# Fitting a helix to Immunity protein 22

A phenylalanine sits in a loop of Immunity protein 22, from Flavobacteriaceae, offering an aromatic ring on a site rich in acidic side chains. This protein, or possibly one domain of it, is our target, and a 79-residue helical minibinder is our starting design.

Target: MNYNWDNINWIFKPDGSLRDIYIQETSLTDWEKVIDILNSEYNVSYFSENKINKKEVFEYLQDETGEIECKAVSININNVYINCHFFSIEQIEFDIDPREVNSVLEVDTILSFMTTLSSKLKKEIILTEESDENFPLIKINVDEKIFTIVTEKEANDYYSEM

Starting binder: SILEKAKEKLDELDDELDELEEEIPEDDEGDQEDFEELKGMIDDFKASGATEGLIEFVFFIAAMIVKLALKIKMSLAHQ

All structures and binding effects here come from computer modelling, with nothing measured in the lab.

The binder meets the target mainly through helix 3, where its A63 and K67 rest against that phenylalanine, F87. Each candidate makes one or more substitutions in the template, meaning the best design so far, and is compared with it.

## 1. Position 71

Is K to F at position 71 likely to hurt the interaction?

Result: Yes, it is predicted to hurt.

The binder's K71, on helix 3, lies against target L18 and forms a salt bridge with E130. Phenylalanine could suit a leucine neighbour but cannot pair with an acid, and the candidate finds no reliable placement.

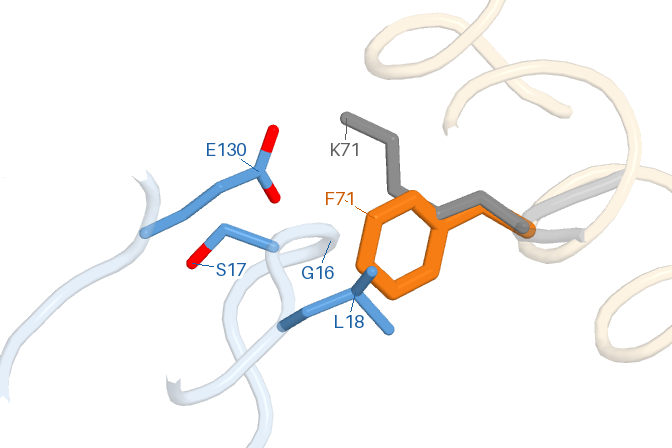
K to F at position 71, overlaid on the template's pose near target L18 and E130, with the old side chain gray, the new one orange and target residues blue. The close-ups each come from a single predicted structure, whose polar contacts are dashed; the text counts only contacts that most of the models share.

## 2. Positions 66, 71 and 75

With V to F at position 66, K to W at 71 and S to Q at 75, is binding tightened or loosened?

Result: Loosened, the prediction suggests.

In the template, V66 grazes target H85 and F87, and S75 grazes R99. All these helix 3 side chains grow and K71's charge disappears. Docking becomes uncertain, with no single culprit identifiable.

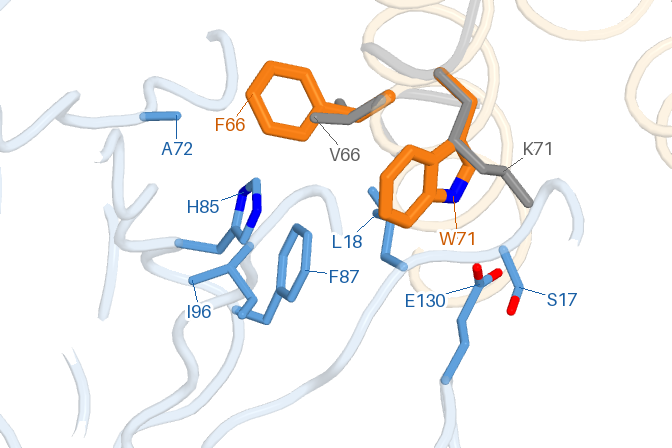
V to F at position 66 and K to W at 71, overlaid on the template's pose near target L18, H85, F87 and E130.

## 3. Position 71

K to N at position 71: keep or toss?

Result: Toss; predicted binding worsens.

Asparagine is polar, but short and neutral, and it yields no convincing complex either. Lysine's reach along target L18 and its charge near E130 probably both matter.

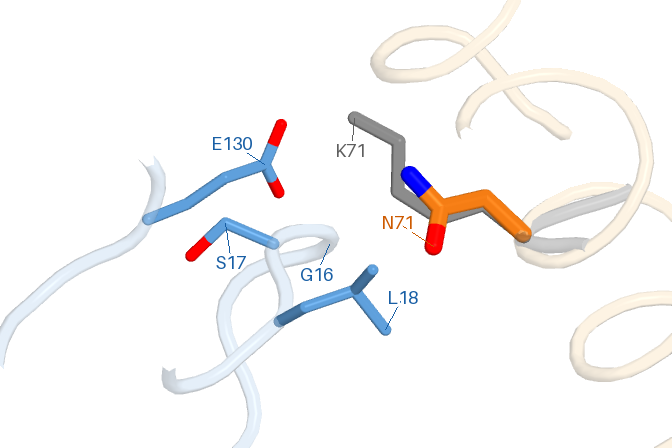
K to N at position 71, overlaid on the template's pose near target L18 and E130.

## 4. Positions 5, 66 and 67

Would you expect K to F at position 5, V to L at 66 and K to Y at 67 to destabilise the complex?

Result: Yes, the modelled complex is destabilised.

The binder's K5, on helix 1, pairs with target E67, while its K67 bridges to D20, E93 and D95. Removing these charges plausibly explains the unsettled docking, though L66 could contribute too.

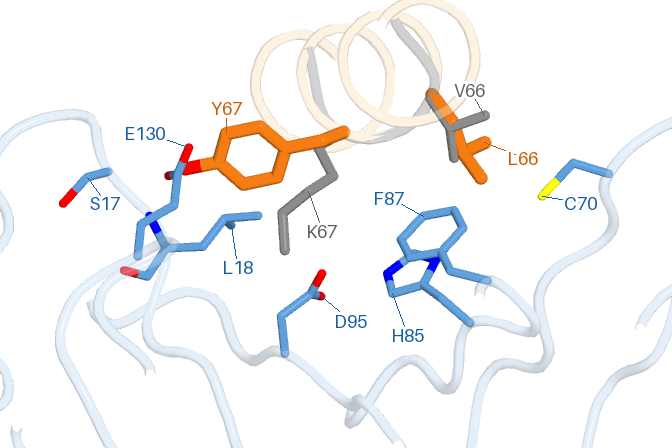
K to Y at position 67 and V to L at 66, overlaid on the template's pose near target H85, F87 and D95.

## 5. Position 9

Before we order K to E at position 9, does it hurt binding?

Result: No, it is predicted to be essentially neutral.

Either side chain on helix 1 only brushes target G66, so charge seems to matter little here. The template keeps K9.

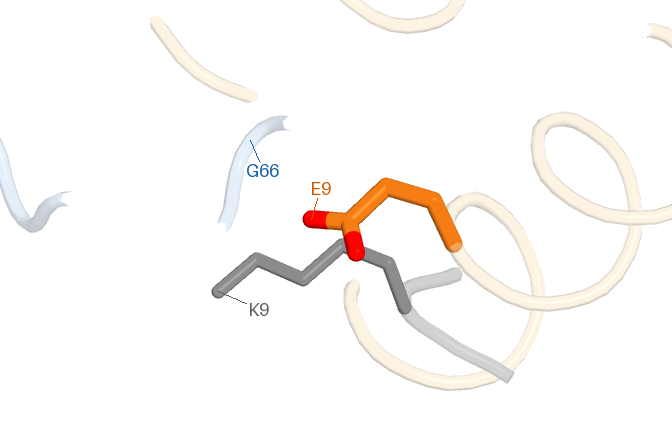
K to E at position 9, beside target G66.

## 6. Position 75

Is S to P at position 75 likely to harm the interaction?

Result: Yes, the prediction points to harm.

S75 has only a glancing contact with target R99, yet the candidate loses any dependable pose. Proline lacks a backbone NH and may distort the end of helix 3.

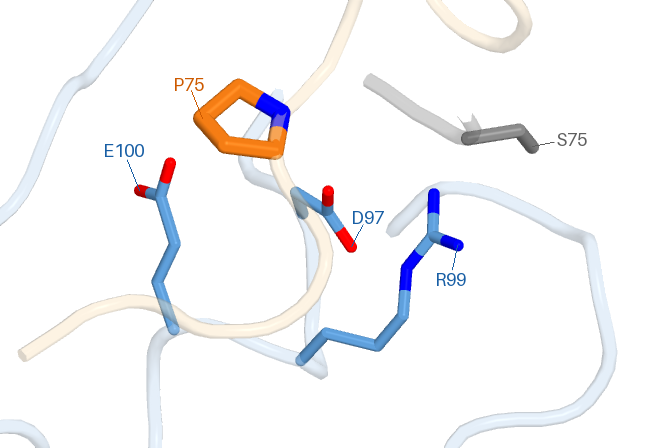
S to P at position 75, overlaid on the template's pose near target D97, R99 and E100.

## 7. Position 67

Does K to R at position 67 tighten or loosen binding?

Result: It loosens predicted binding.

Arginine preserves the charge, but no trustworthy pose emerges. Lysine's compact tip may fit among target D20, E93 and D95 in a way a broader group cannot.

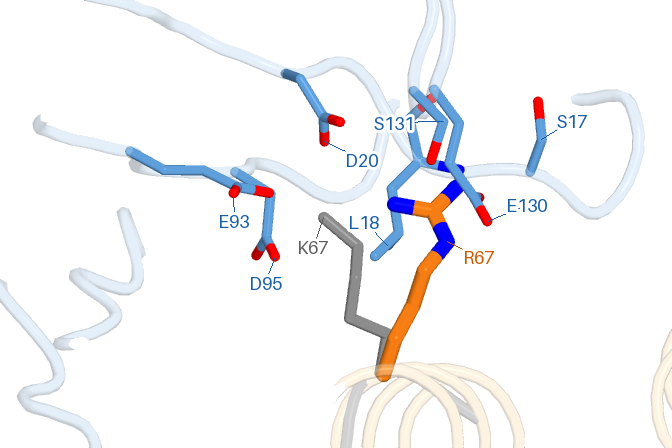
K to R at position 67, overlaid on the template's pose near target D20, E93 and D95.

## 8. Positions 31, 71 and 74

D to E at position 31, K to Y at 71 and M to Y at 74: keep or toss?

Result: Toss; computed binding declines.

D31, on helix 2, has no lasting target contact, while M74 rests on target D97. The candidate's placement is uncertain. Losing K71 could suffice, but the other substitutions are not tested separately.

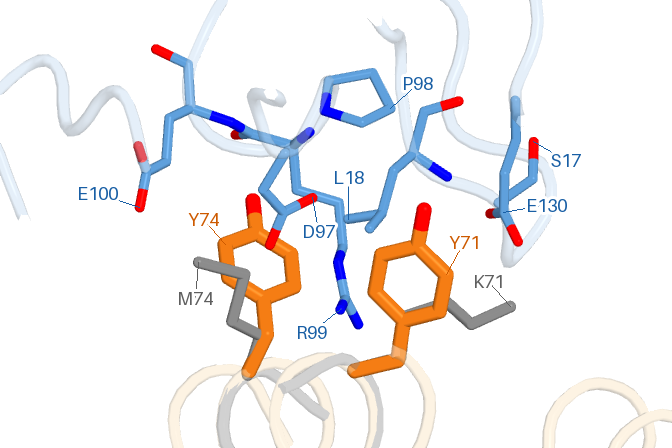
K to Y at position 71 and M to Y at 74, overlaid on the template's pose near target L18, D97 and E130.

## 9. Position 2

Should I to L at position 2 destabilise the complex?

Result: No, it is predicted to stabilise it.

On helix 1, I2 makes no consistent contact, whereas L2 just reaches target T65. Meanwhile, binder L70 loses its packing against target N83. These contacts hardly explain the gain, but L2 enters the template.

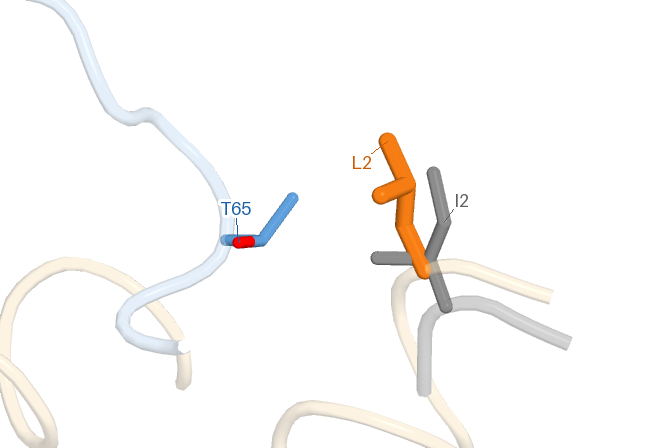
I to L at position 2, beside target T65.

## 10. Position 74

Before M to N at position 74 goes on the order sheet, does it hurt binding?

Result: No, predicted binding improves greatly.

M74 lies against target L18 and D97. N74 instead meets Y81 and hydrogen-bonds to N83, suggesting that an amide suits this polar patch.

The binder also shifts. Its D28 and D31 gain salt bridges to target R99, and I55 reaches T65. It gives up V66's packing on F87, K67's bridge to D95 and K71's contact with E130. This candidate becomes the template.

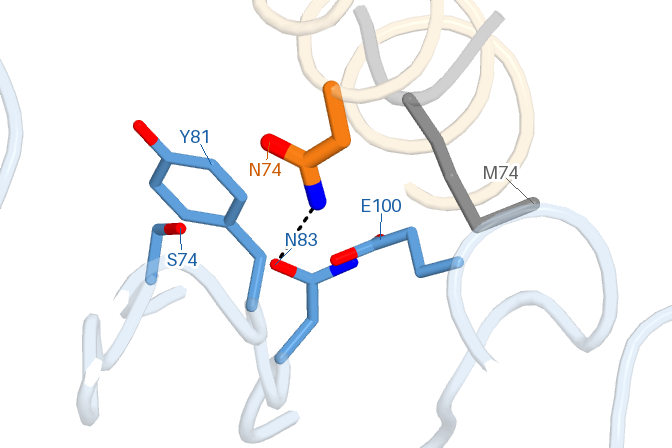
M to N at position 74 near target Y81 and N83, with the old binder overlaid on the new pose.

## 11. Position 71

In this template, is K to F at position 71 likely to hurt?

Result: Yes, severely, according to the prediction.

K71 now hydrogen-bonds to the backbone of target G16 while still lying along L18. A phenyl ring cannot donate that bond, which may be why the docking again becomes unreliable.

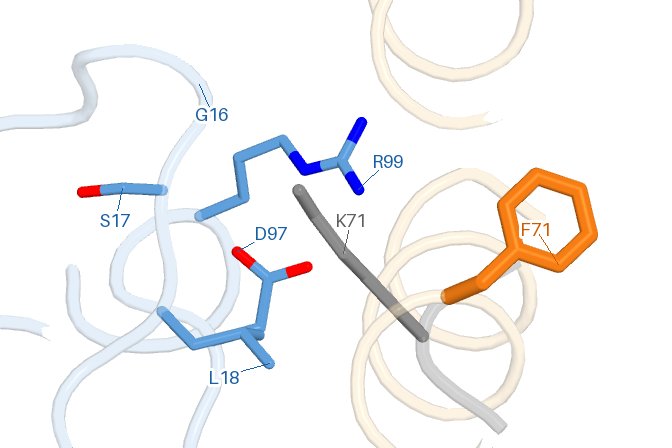
K to F at position 71, overlaid on the template's pose near target G16 and L18.

## 12. Positions 5, 62 and 71

With K to R at position 5, A to I at 62 and K to Y at 71, is binding tighter or looser?

Result: Much looser, as modelled.

Binder K5 lies against target E67, and A62 skims C70. With both enlarged and K71 replaced, no credible pose remains. K71 is a likely suspect, though blame cannot be divided.

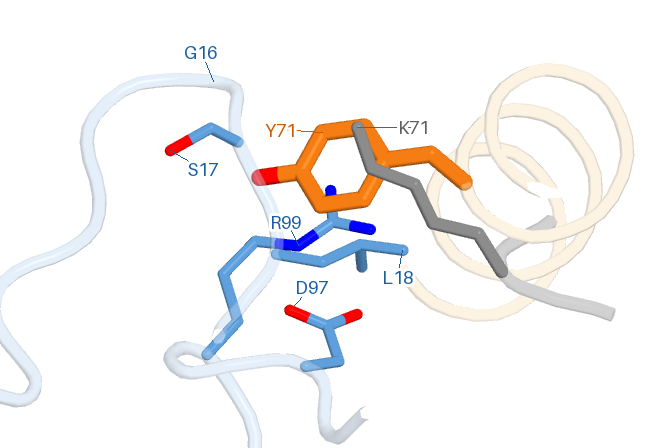
K to Y at position 71, near target G16 and L18.

## 13. Position 74

N to Q at position 74: keep or toss?

Result: Toss; predicted binding falls sharply.

The longer amide still hydrogen-bonds to target N83 and adds E100, but leaves Y81. Elsewhere, binder K5 loses E67, and D28 and D31 lose R99. In this template, those losses apparently outweigh the new bond.

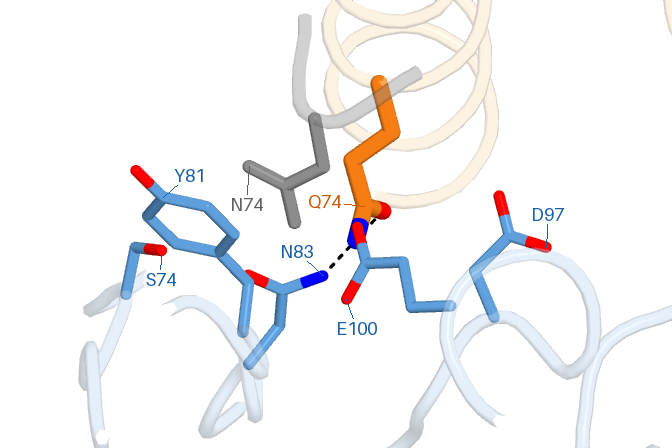
N to Q at position 74, near target Y81, N83 and E100.

## 14. Position 64

Would you expect M to A at position 64 to destabilise the complex?

Result: Yes, the computed loss is large.

M64 only brushes target F87, and alanine makes no lasting contact. So light a touch does not explain the drop; methionine may also support the binder's own helix packing.

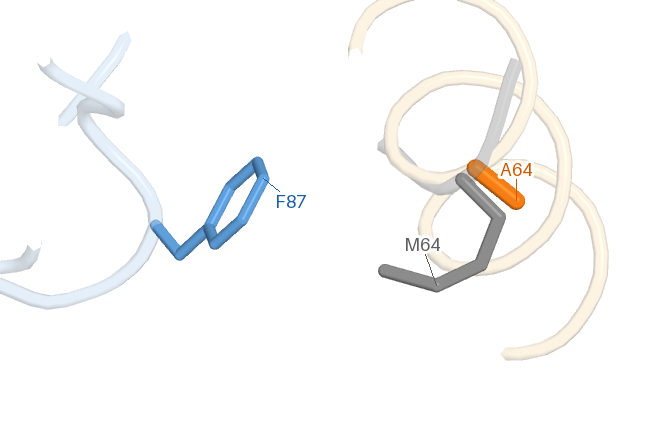
M to A at position 64, beside target F87.

## 15. Positions 28, 59 and 74

Before we order D to E at position 28, F to K at 59 and N to Q at 74, do they hurt binding?

Result: No, together they are predicted to help.

F59 lies along the target loop from D63 to G66. K59 instead packs against Y60 and D63 and hydrogen-bonds to their backbones. The binder's loop residue E28 keeps the bridge to R99, while Q74 trades Y81 and N83 for D97 and a hydrogen bond to E100.

Binder F60 gains target F87, though D31 loses R99, H78 leaves N79 and Y81, and D34 sits near the like-charged E130. Since Q74 alone fares badly, one or both companions seem to compensate. All three enter the template.

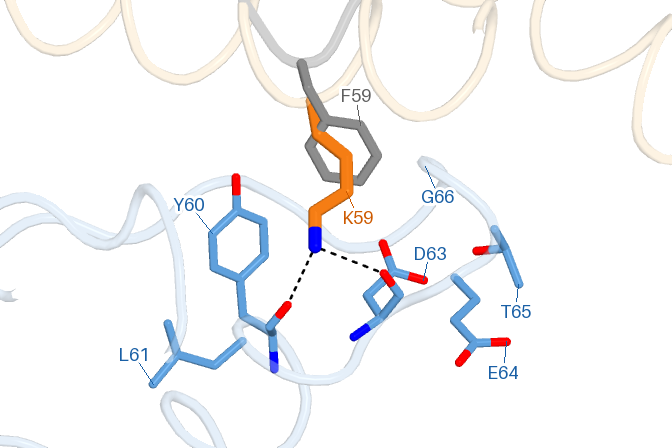
F to K at position 59, near target Y60 and D63.

## 16. Positions 60, 71 and 75

Are F to W at position 60, K to L at 71 and S to D at 75 likely to hurt?

Result: Yes, the predicted damage is large.

W60 retains target F87, but L71 loses the G16 bond and scarcely reaches L18. D75 turns serine's hydrogen bond with R99 into a salt bridge, at the price of approaching acidic D97.

The binder shifts, bringing V66 onto target A72 while K67 loses L18 and D20 and Q74 loses its E100 bond. The disrupted polar contacts probably matter, but no substitution is isolated.

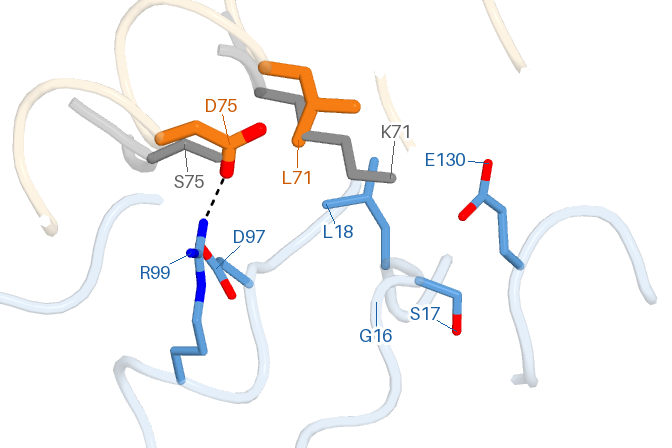
K to L at position 71 and S to D at 75, near target G16, L18, D97 and R99.

## 17. Position 33

With E to S at position 33, is binding tightened or loosened?

Result: Neither, going by the prediction.

This helix 2 position has no persistent target contact with either side chain. The template keeps E33.

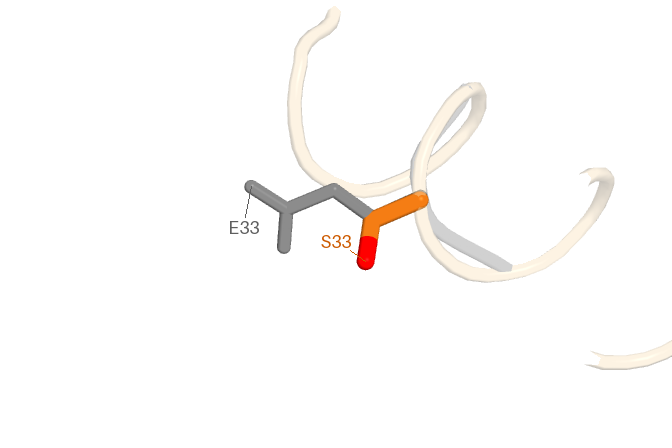
E to S at position 33, with no target residue close enough to draw.

## What this target wants

The best design is candidate 15, carrying L2, E28, K59 and Q74. Its interface is confidently modelled, and its predicted binding is far better than the starting design's.

Final binder: SLLEKAKEKLDELDDELDELEEEIPEDEEGDQEDFEELKGMIDDFKASGATEGLIEFVKFIAAMIVKLALKIKQSLAHQ

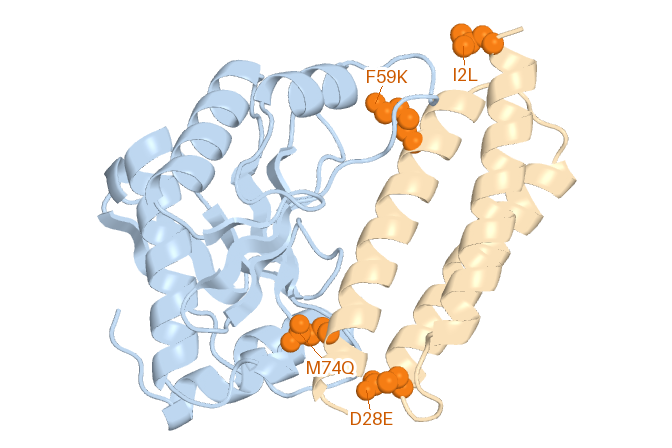
The final complex, with the target pale blue, the binder pale orange and side chains that differ from the start as orange spheres.

The predictions favor a helix anchored by lysines. Binder K67 serves the target's acidic D20, E93 and D95, where even arginine fares worse. K71 spans L18 to reach G16's backbone, and every candidate replacing it loses ground. Nonpolar F60, A63 and M64 gather around target F87.

At position 74, they favor an amide whose length depends on context: asparagine facing target N83, or glutamine facing E100 when accompanied by E28 and K59. In that combination, E28 pairs with target R99 and K59 bonds to the backbone of Y60 and D63. Leucine at position 2 also helps, for unclear reasons.

The models argue against replacing K67 or K71, trimming M64 to alanine, or putting proline at 75. Positions 9 and 33 tolerate the substitutions tried, with no predicted gain.